Researcher: A tryptophan on a strand stands out at the site on our target, a histidine kinase from the Rhizobium/Agrobacterium group.

The target sequence is MKKLFLAATTALMMVSLTTGAYAAKFKFPSDAPVAAVTIPDDWESGETESGVEATSPDEAVYLSIDVADAKSIDDVMDDAVNWLGEQGVTVDASTSKKTEDKLNGKDIIYVEWDGKDKDGPASIGLAALVLNADTILVLTYWGTKGEEEKNTATIGQILNSIKEQ

The starting minibinder is SKEARRKLIARFLKLAQRVMKRAAKSGTKEARKALRRAKRKLRRFLRLKPSLNITEIISWYIDMYFDFVNYLAKDGGFLVLN

Modelled complex:
């Protein structure tokens, strides 16, 4: 059984009850939104304390987005890294590829690794998106090698939908 | 703001110190490489920082942080990426 189903269960109940539309918009954090993202209805998705998380319908891809700022960035990054370890994820550091790019005109830096989890080979990513001077979004990606590729276009649509609020 | 910029610079300096302290505790080849890389990036940052805006400083922070994660993965597994 994929490890992601436990992390997504509570949040996904809230999303799966909300719409007859093809995608749901999440504004996060819910008490004082600074960002928004649109996630297809067939993904298991929901709000978390610091953002939003989603799992693809084939369970091959997990994605989360967490809000940070200048004060909290090191804690939010550490928590994302710690969480992956708690899920049993390991990475092959020799496969590390760092990319500096733009997403919707905003600076993004991300690192990808080949890794593994308890079910086998995995693709792992961590990203930081500088939304503005006050807001950084930390993105965590965890995909199943050989299965995740069907979701590439949808992941791109999700990422391109990220907006300031 | 000038205050946010100052705090980000302080955060970067603390992160660089964290990297160097962790690497200094280890005697491995990976630790020596990580230490040299962190020192080089710290020197470059200090030289450039008068010209960096807030988002550039954030990018330097993120770059240093990812170097740290990669070092920990190579040097016996940071618990998180184990």
């Amino acid at each position: 059984m994929k490890k992601l189903f436990l992390a997504a269960t509570t949040a996904l109940m809230m999303v799966s009850l909300t719409t007859g539309a093809y995608a749901a918009k999440f504004k996060f954090p819910s008490d004082a939104p600074v960002a928004a993202v649109t996630i297809p209805d067939d993904w298991e998705s929901g709000e978390t304390e610091s953002g939003v998380e989603a799992t693809s319908p084939d369970e091959a891809v997990y994605l989360s987005i967490d809000v940070a700022d200048a004060k909290s960035i090191d804690d939010v990054m550490d928590d994302a890294v710690n969480w992956l370890g708690e899920q049993g994820v390991t990475v092959d550091a020799s496969t590390s590829k760092k990319t500096e790019d733009k997403l919707n005109g905003k600076d993004i830096i991300y690192v990808e690794w080949d890794g593994k989890d308890k079910d086998g080979p995995a693709s792992i990513g961590l990203a930081a998106l500088v939304l503005n001077a006050d807001t950084i979004l930390v993105l965590t990606y965890w995909g199943t090698k050989g299965e995740e590729e069907k979701n590439t276009a949808t992941i791109g649509q999700i990422l391109n939908s990220i907006k300031e609020q | 703001s000038k205050e946010a910029r100052r705090k980000l610079i302080a955060r970067f300096l603390k992160l660089a110190q964290r990297v160097m302290k962790r690497a200094a505790k280890s005697g491995t080849k990976e630790a020596r490489k990580a230490l040299r890389r962190a020192k080089r990036k710290l020197r470059r940052f200090l030289r450039l920082k008068p010209s960096l805006n807030i988002t550039e400083i954030i990018s330097w922070y993120i770059d240093m942080y990812f170097d740290f994660v990669n070092y920990l993965a190579k040097d016996g597994g940071f618990l998180v990426l184990n």

How do they meet?

Modeller: That tryptophan is the target's W113. The binder's helix 3 lies between the target's strands and a helix carrying M77, flanked by binder helix 1 and the C-terminal loop. All structures and binding effects here are computed, not measured. Mutations are always in the binder, and each candidate is compared with the baseline, the best design so far.

Researcher: What does V69I do?

Modeller: It is predicted to be tolerated, and the baseline stays. Either side chain rests against the target's W113 from helix 3, so the extra carbon seems to add little.

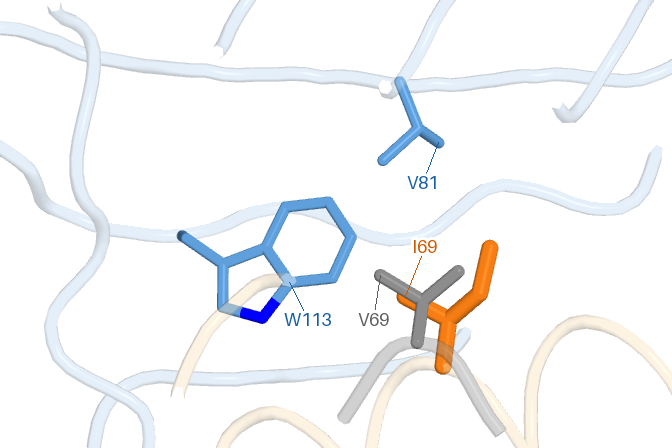
V69I near target V81 and W113, with the old side chain gray, the new one orange and target residues blue. These views use one predicted model apiece and draw its polar contacts as dashes; some don't hold up in repeat predictions, and the text doesn't count them.

Researcher: And Y61R/D63Q?

Modeller: Computed binding goes down sharply, and no reliable placement emerges. In helix 3, Y61 lies against target I73 and D74, and D63 pairs with target K98. Losing the ring, the charge or both could be responsible.

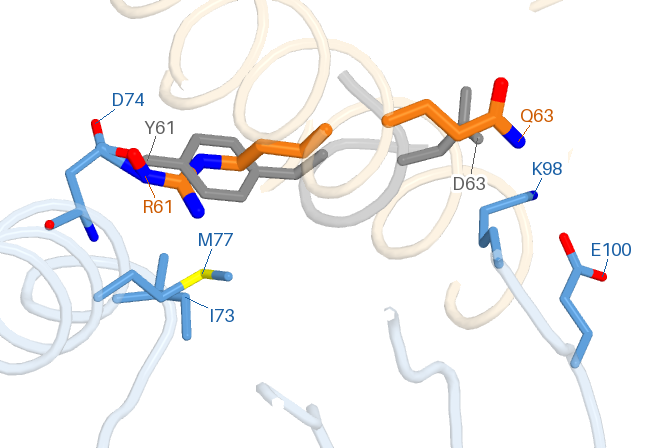
Y61R/D63Q with target I73, D74 and K98.

Researcher: How about R18P/Y65L?

Modeller: The pair is predicted to be very damaging, leaving the complex uncertain. Binder R18 and Y65 both bond to target D78, which neither replacement side chain can do. Proline may also disrupt helix 1.

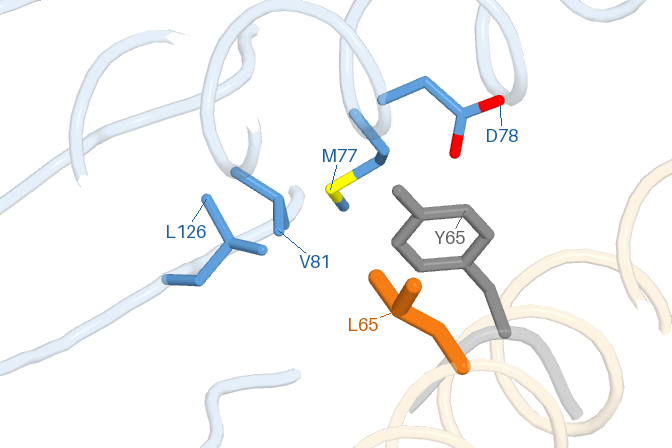
Y65L with target M77, D78 and V81.

Researcher: What about Y65K?

Modeller: Computed binding holds steady, so the baseline stands. Tyrosine's hydrogen bonds go, but lysine still touches target M77 and forms a salt bridge with target D74, which may compensate.

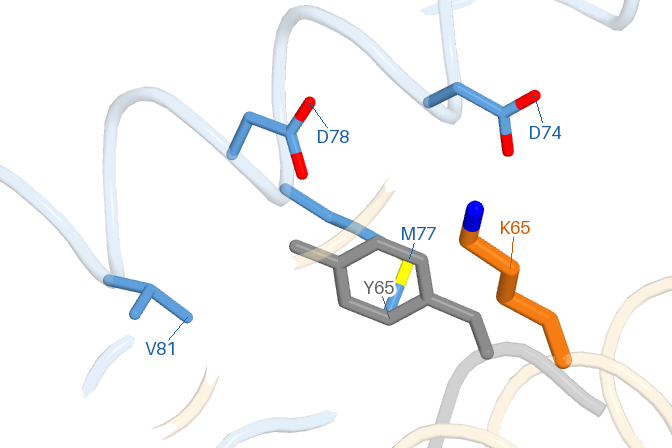
Y65K with target D74, M77 and D78.

Researcher: What happens with I58V?

Modeller: Computed binding goes up greatly, making this the baseline. Valine keeps isoleucine's partners, target V130 and I136, but the binder shifts and its T55 gains a hydrogen bond to target D107. The smaller side chain may let helix 3 settle better.

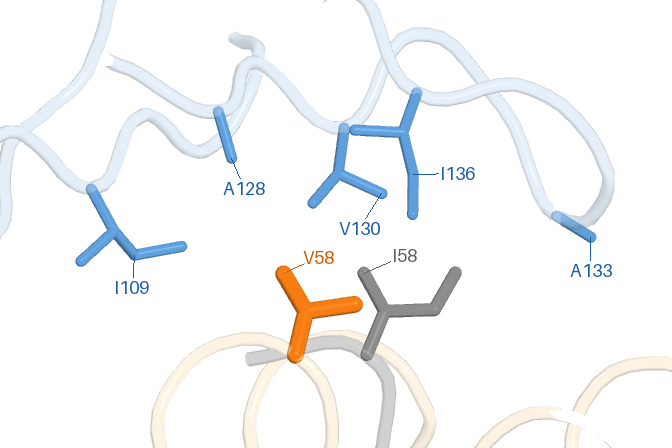
I58V with target V130 and I136.

Researcher: And N70D/L79F/L81Y?

Modeller: They are predicted to be severely damaging. Binder position 70 keeps its hydrogen bond to target S96 but loses the one to W113. In the loop, both new rings reach target V91, while position 81 leaves target D78 and N82. The causes cannot be separated.

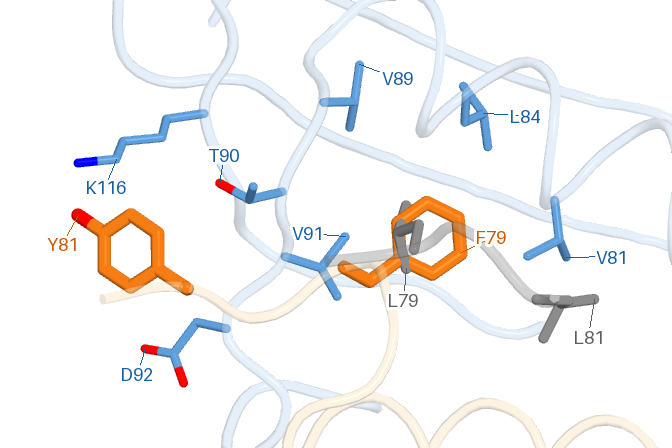
L79F/L81Y with target V81, L84 and V91.

Researcher: How does D63P/F66Y/L79V fare?

Modeller: Computed binding goes down steeply. The binder moves, and although its Y66 bonds to the target's strand backbone, the salt bridge to target K98 disappears and V79 only grazes the surface. Proline probably strains helix 3 too.

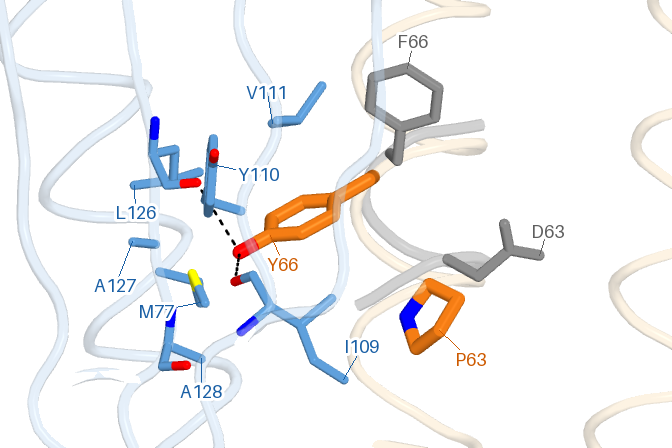
F66Y/D63P with target I109, L126 and A128.

Researcher: What of T55K/S59I/Y61I?

Modeller: This too is predicted to be very damaging. These helix 3 positions give up hydrogen bonds to target D107, E100 and D74, respectively. The new lysine pairs with D107 but sits near target K102, which may repel it.

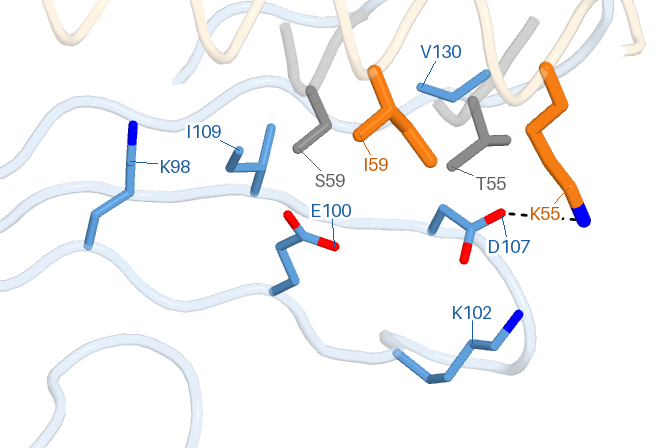
T55K/S59I with target E100, K102 and D107.

Researcher: And K7I/A16V/G77S?

Modeller: All three together are predicted to be tolerated, without replacing the baseline. In helix 1, I7 adds target K71 to its contact with A70. Binder V16 and S77 make no lasting contact.

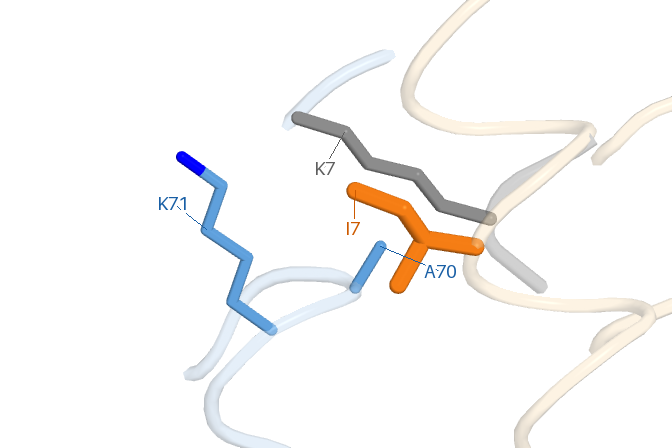
K7I with target A70 and K71.

Researcher: What does A4F/R18E do?

Modeller: Computed binding goes down a long way. Phenylalanine spreads over target A133 to I136, where alanine scarcely reached. However, the other helix 1 mutation breaks the salt bridge with target D78, and like charges may now repel.

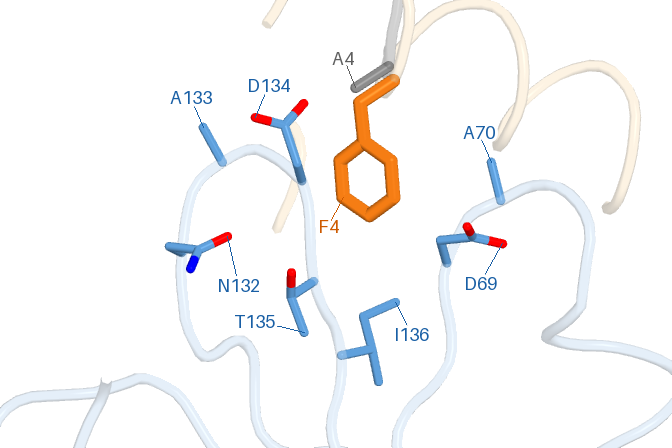
A4F with target A70, A133 and I136.

Researcher: How about Y61L/N82E?

Modeller: It is predicted to be damaging. Leucine keeps target I73 but loses tyrosine's hydrogen bond to D74, a possible cause. Binder position 82 has no stable partner either way.

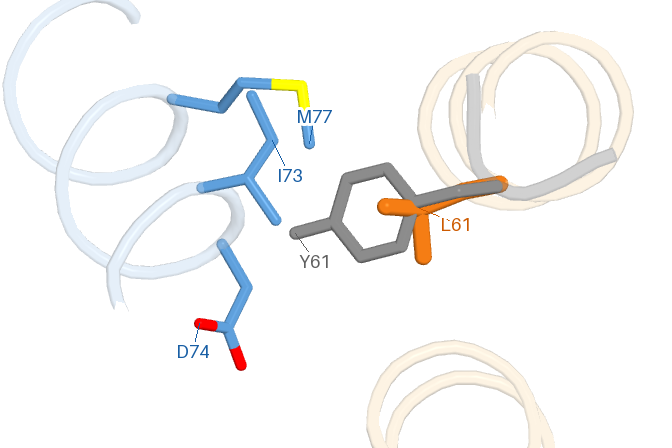
Y61L with target I73 and D74.

Researcher: And K7E/T55S/L81V?

Modeller: This candidate is predicted to be advantageous and becomes the baseline. Binder E7 now touches target K71, a plausible charge match, and binder V69 reaches target V81. Positions 55 and 81 keep their partners with smaller side chains. No single mutation can take the credit.

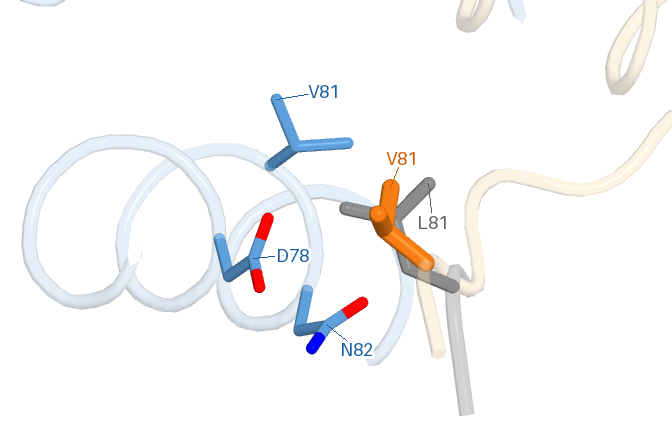
L81V with target D78, V81 and N82.

Researcher: What happens with I62M/A73V?

Modeller: Computed binding goes up, and both join the baseline. Methionine keeps target M77, I109 and A128 and adds A127, while valine meets target V91, which alanine only brushed. Together they may fill the nonpolar surface under helix 3 better.

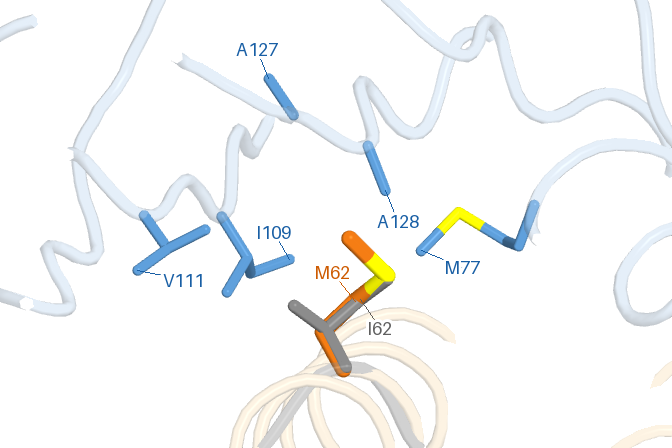
I62M with target M77, I109, A127 and A128.

Researcher: And L8F/S59N?

Modeller: Computed binding is essentially unchanged, as is the baseline. Phenylalanine extends from target A70 to D69 and I136, and asparagine preserves serine's hydrogen bond to target E100. Contacts lost elsewhere may cancel any gain.

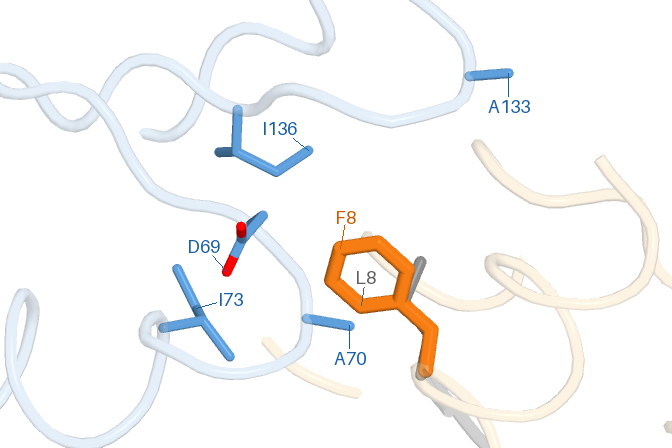
L8F with target D69, A70 and I136.

Researcher: How does I54F/Y61V/D63E fare?

Modeller: It is predicted to be tolerated but is not carried forward. Binder F54 reaches beyond target A133 to V130, D134 and I136. That may offset the lost bonds from position 61 to target D74 and from 63 to K98, so neither bond is indispensable.

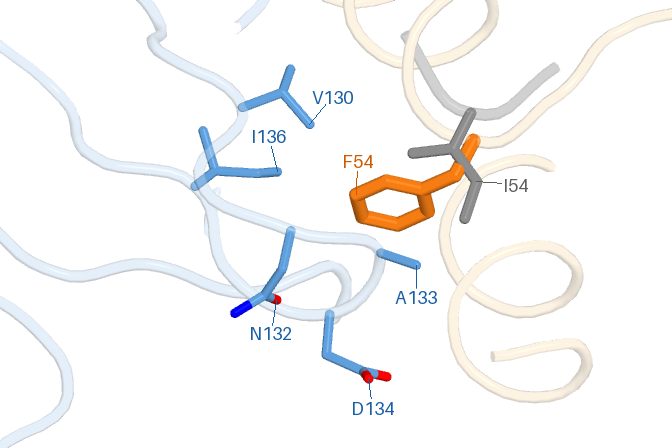
I54F with target V130, A133 and I136.

Researcher: What about L8F/S55A/L79R?

Modeller: Computed binding goes down. L8F appeared in a tolerated candidate, so suspicion falls on the others. Alanine cannot hydrogen-bond to target D107, and arginine leaves leucine's nonpolar patch around target V81, L84 and V91.

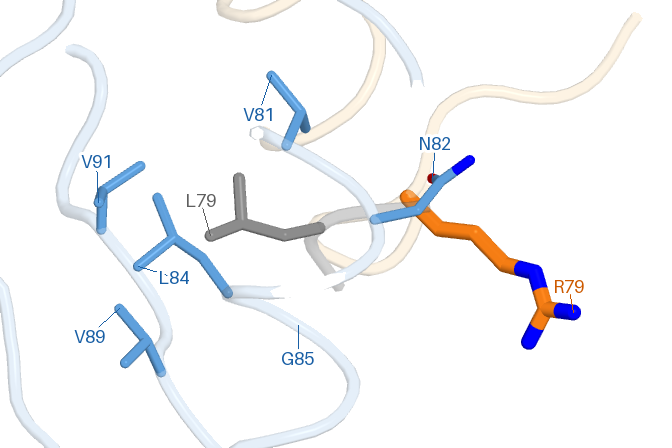
L79R with target V81, L84 and V91.

Researcher: And F66K/N70P?

Modeller: The combination is predicted to be damaging. The binder shifts, with lysine losing phenylalanine's contacts to target Y110 and L126. Proline forfeits the hydrogen bonds to target S96 and W113 and may bend helix 3.

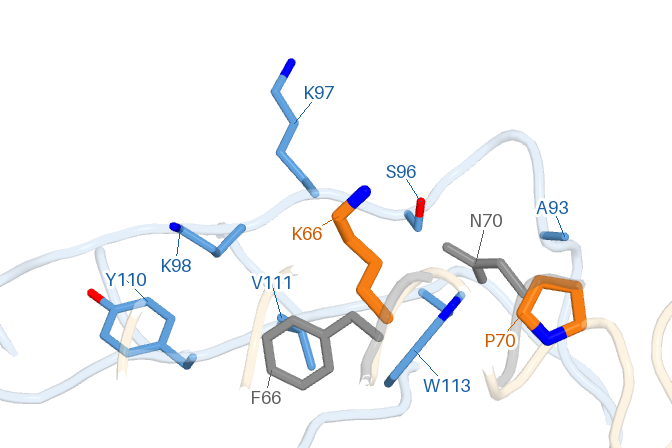
F66K/N70P with target S96, V111 and W113.

Researcher: What does M62I/V81Y do?

Modeller: Computed binding goes down, so the baseline stays. Isoleucine loses target A127. Tyrosine bonds to target D78 but leaves target V81 and N82, and binder L79 loses L84 and V91, suggesting a displaced loop.

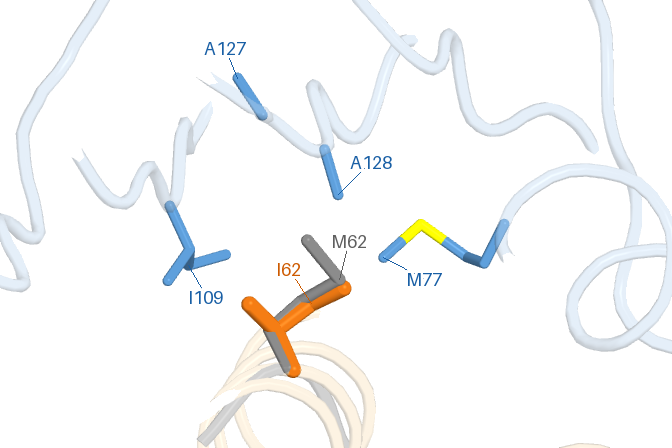
M62I with target M77, A127 and A128.

Researcher: Which design is best overall?

Modeller: The one carrying K7E/T55S/I58V/I62M/A73V/L81V, whose computed binding is far above the start's, with a confidently modelled interface.

Its sequence is SKEARRELIARFLKLAQRVMKRAAKSGTKEARKALRRAKRKLRRFLRLKPSLNISEIVSWYMDMYFDFVNYLVKDGGFLVVN

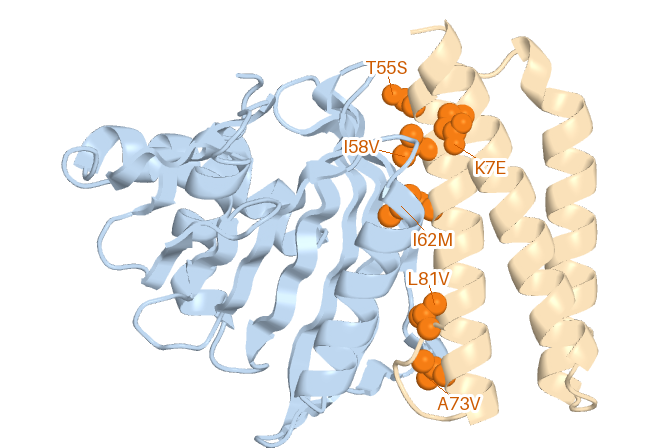
The final complex, with the target pale blue, the binder pale orange and side chains that differ from the start as orange spheres.

Researcher: So what does this target want?

Modeller: The predictions favor a nonpolar face on binder helix 3: valine at 58 against target V130 and I136, methionine at 62 near M77, phenylalanine at 66 on the strands, valine or isoleucine at 69 against W113, and valine at 73 beside V91. The binder's loop suits leucine at 79 and valine at 81.

Around that core, they favor polar partners: binder R11 and Y61 for target D74, R18 and Y65 for D78, S55 for D107, S59 for E100, D63 for K98, and N70 for S96 and W113, though several are replaceable. They lean against helix prolines, an acid at 18, a charge at 66 or 79, and tyrosine at 81. Those warnings come from combined mutations, so each remains an inference.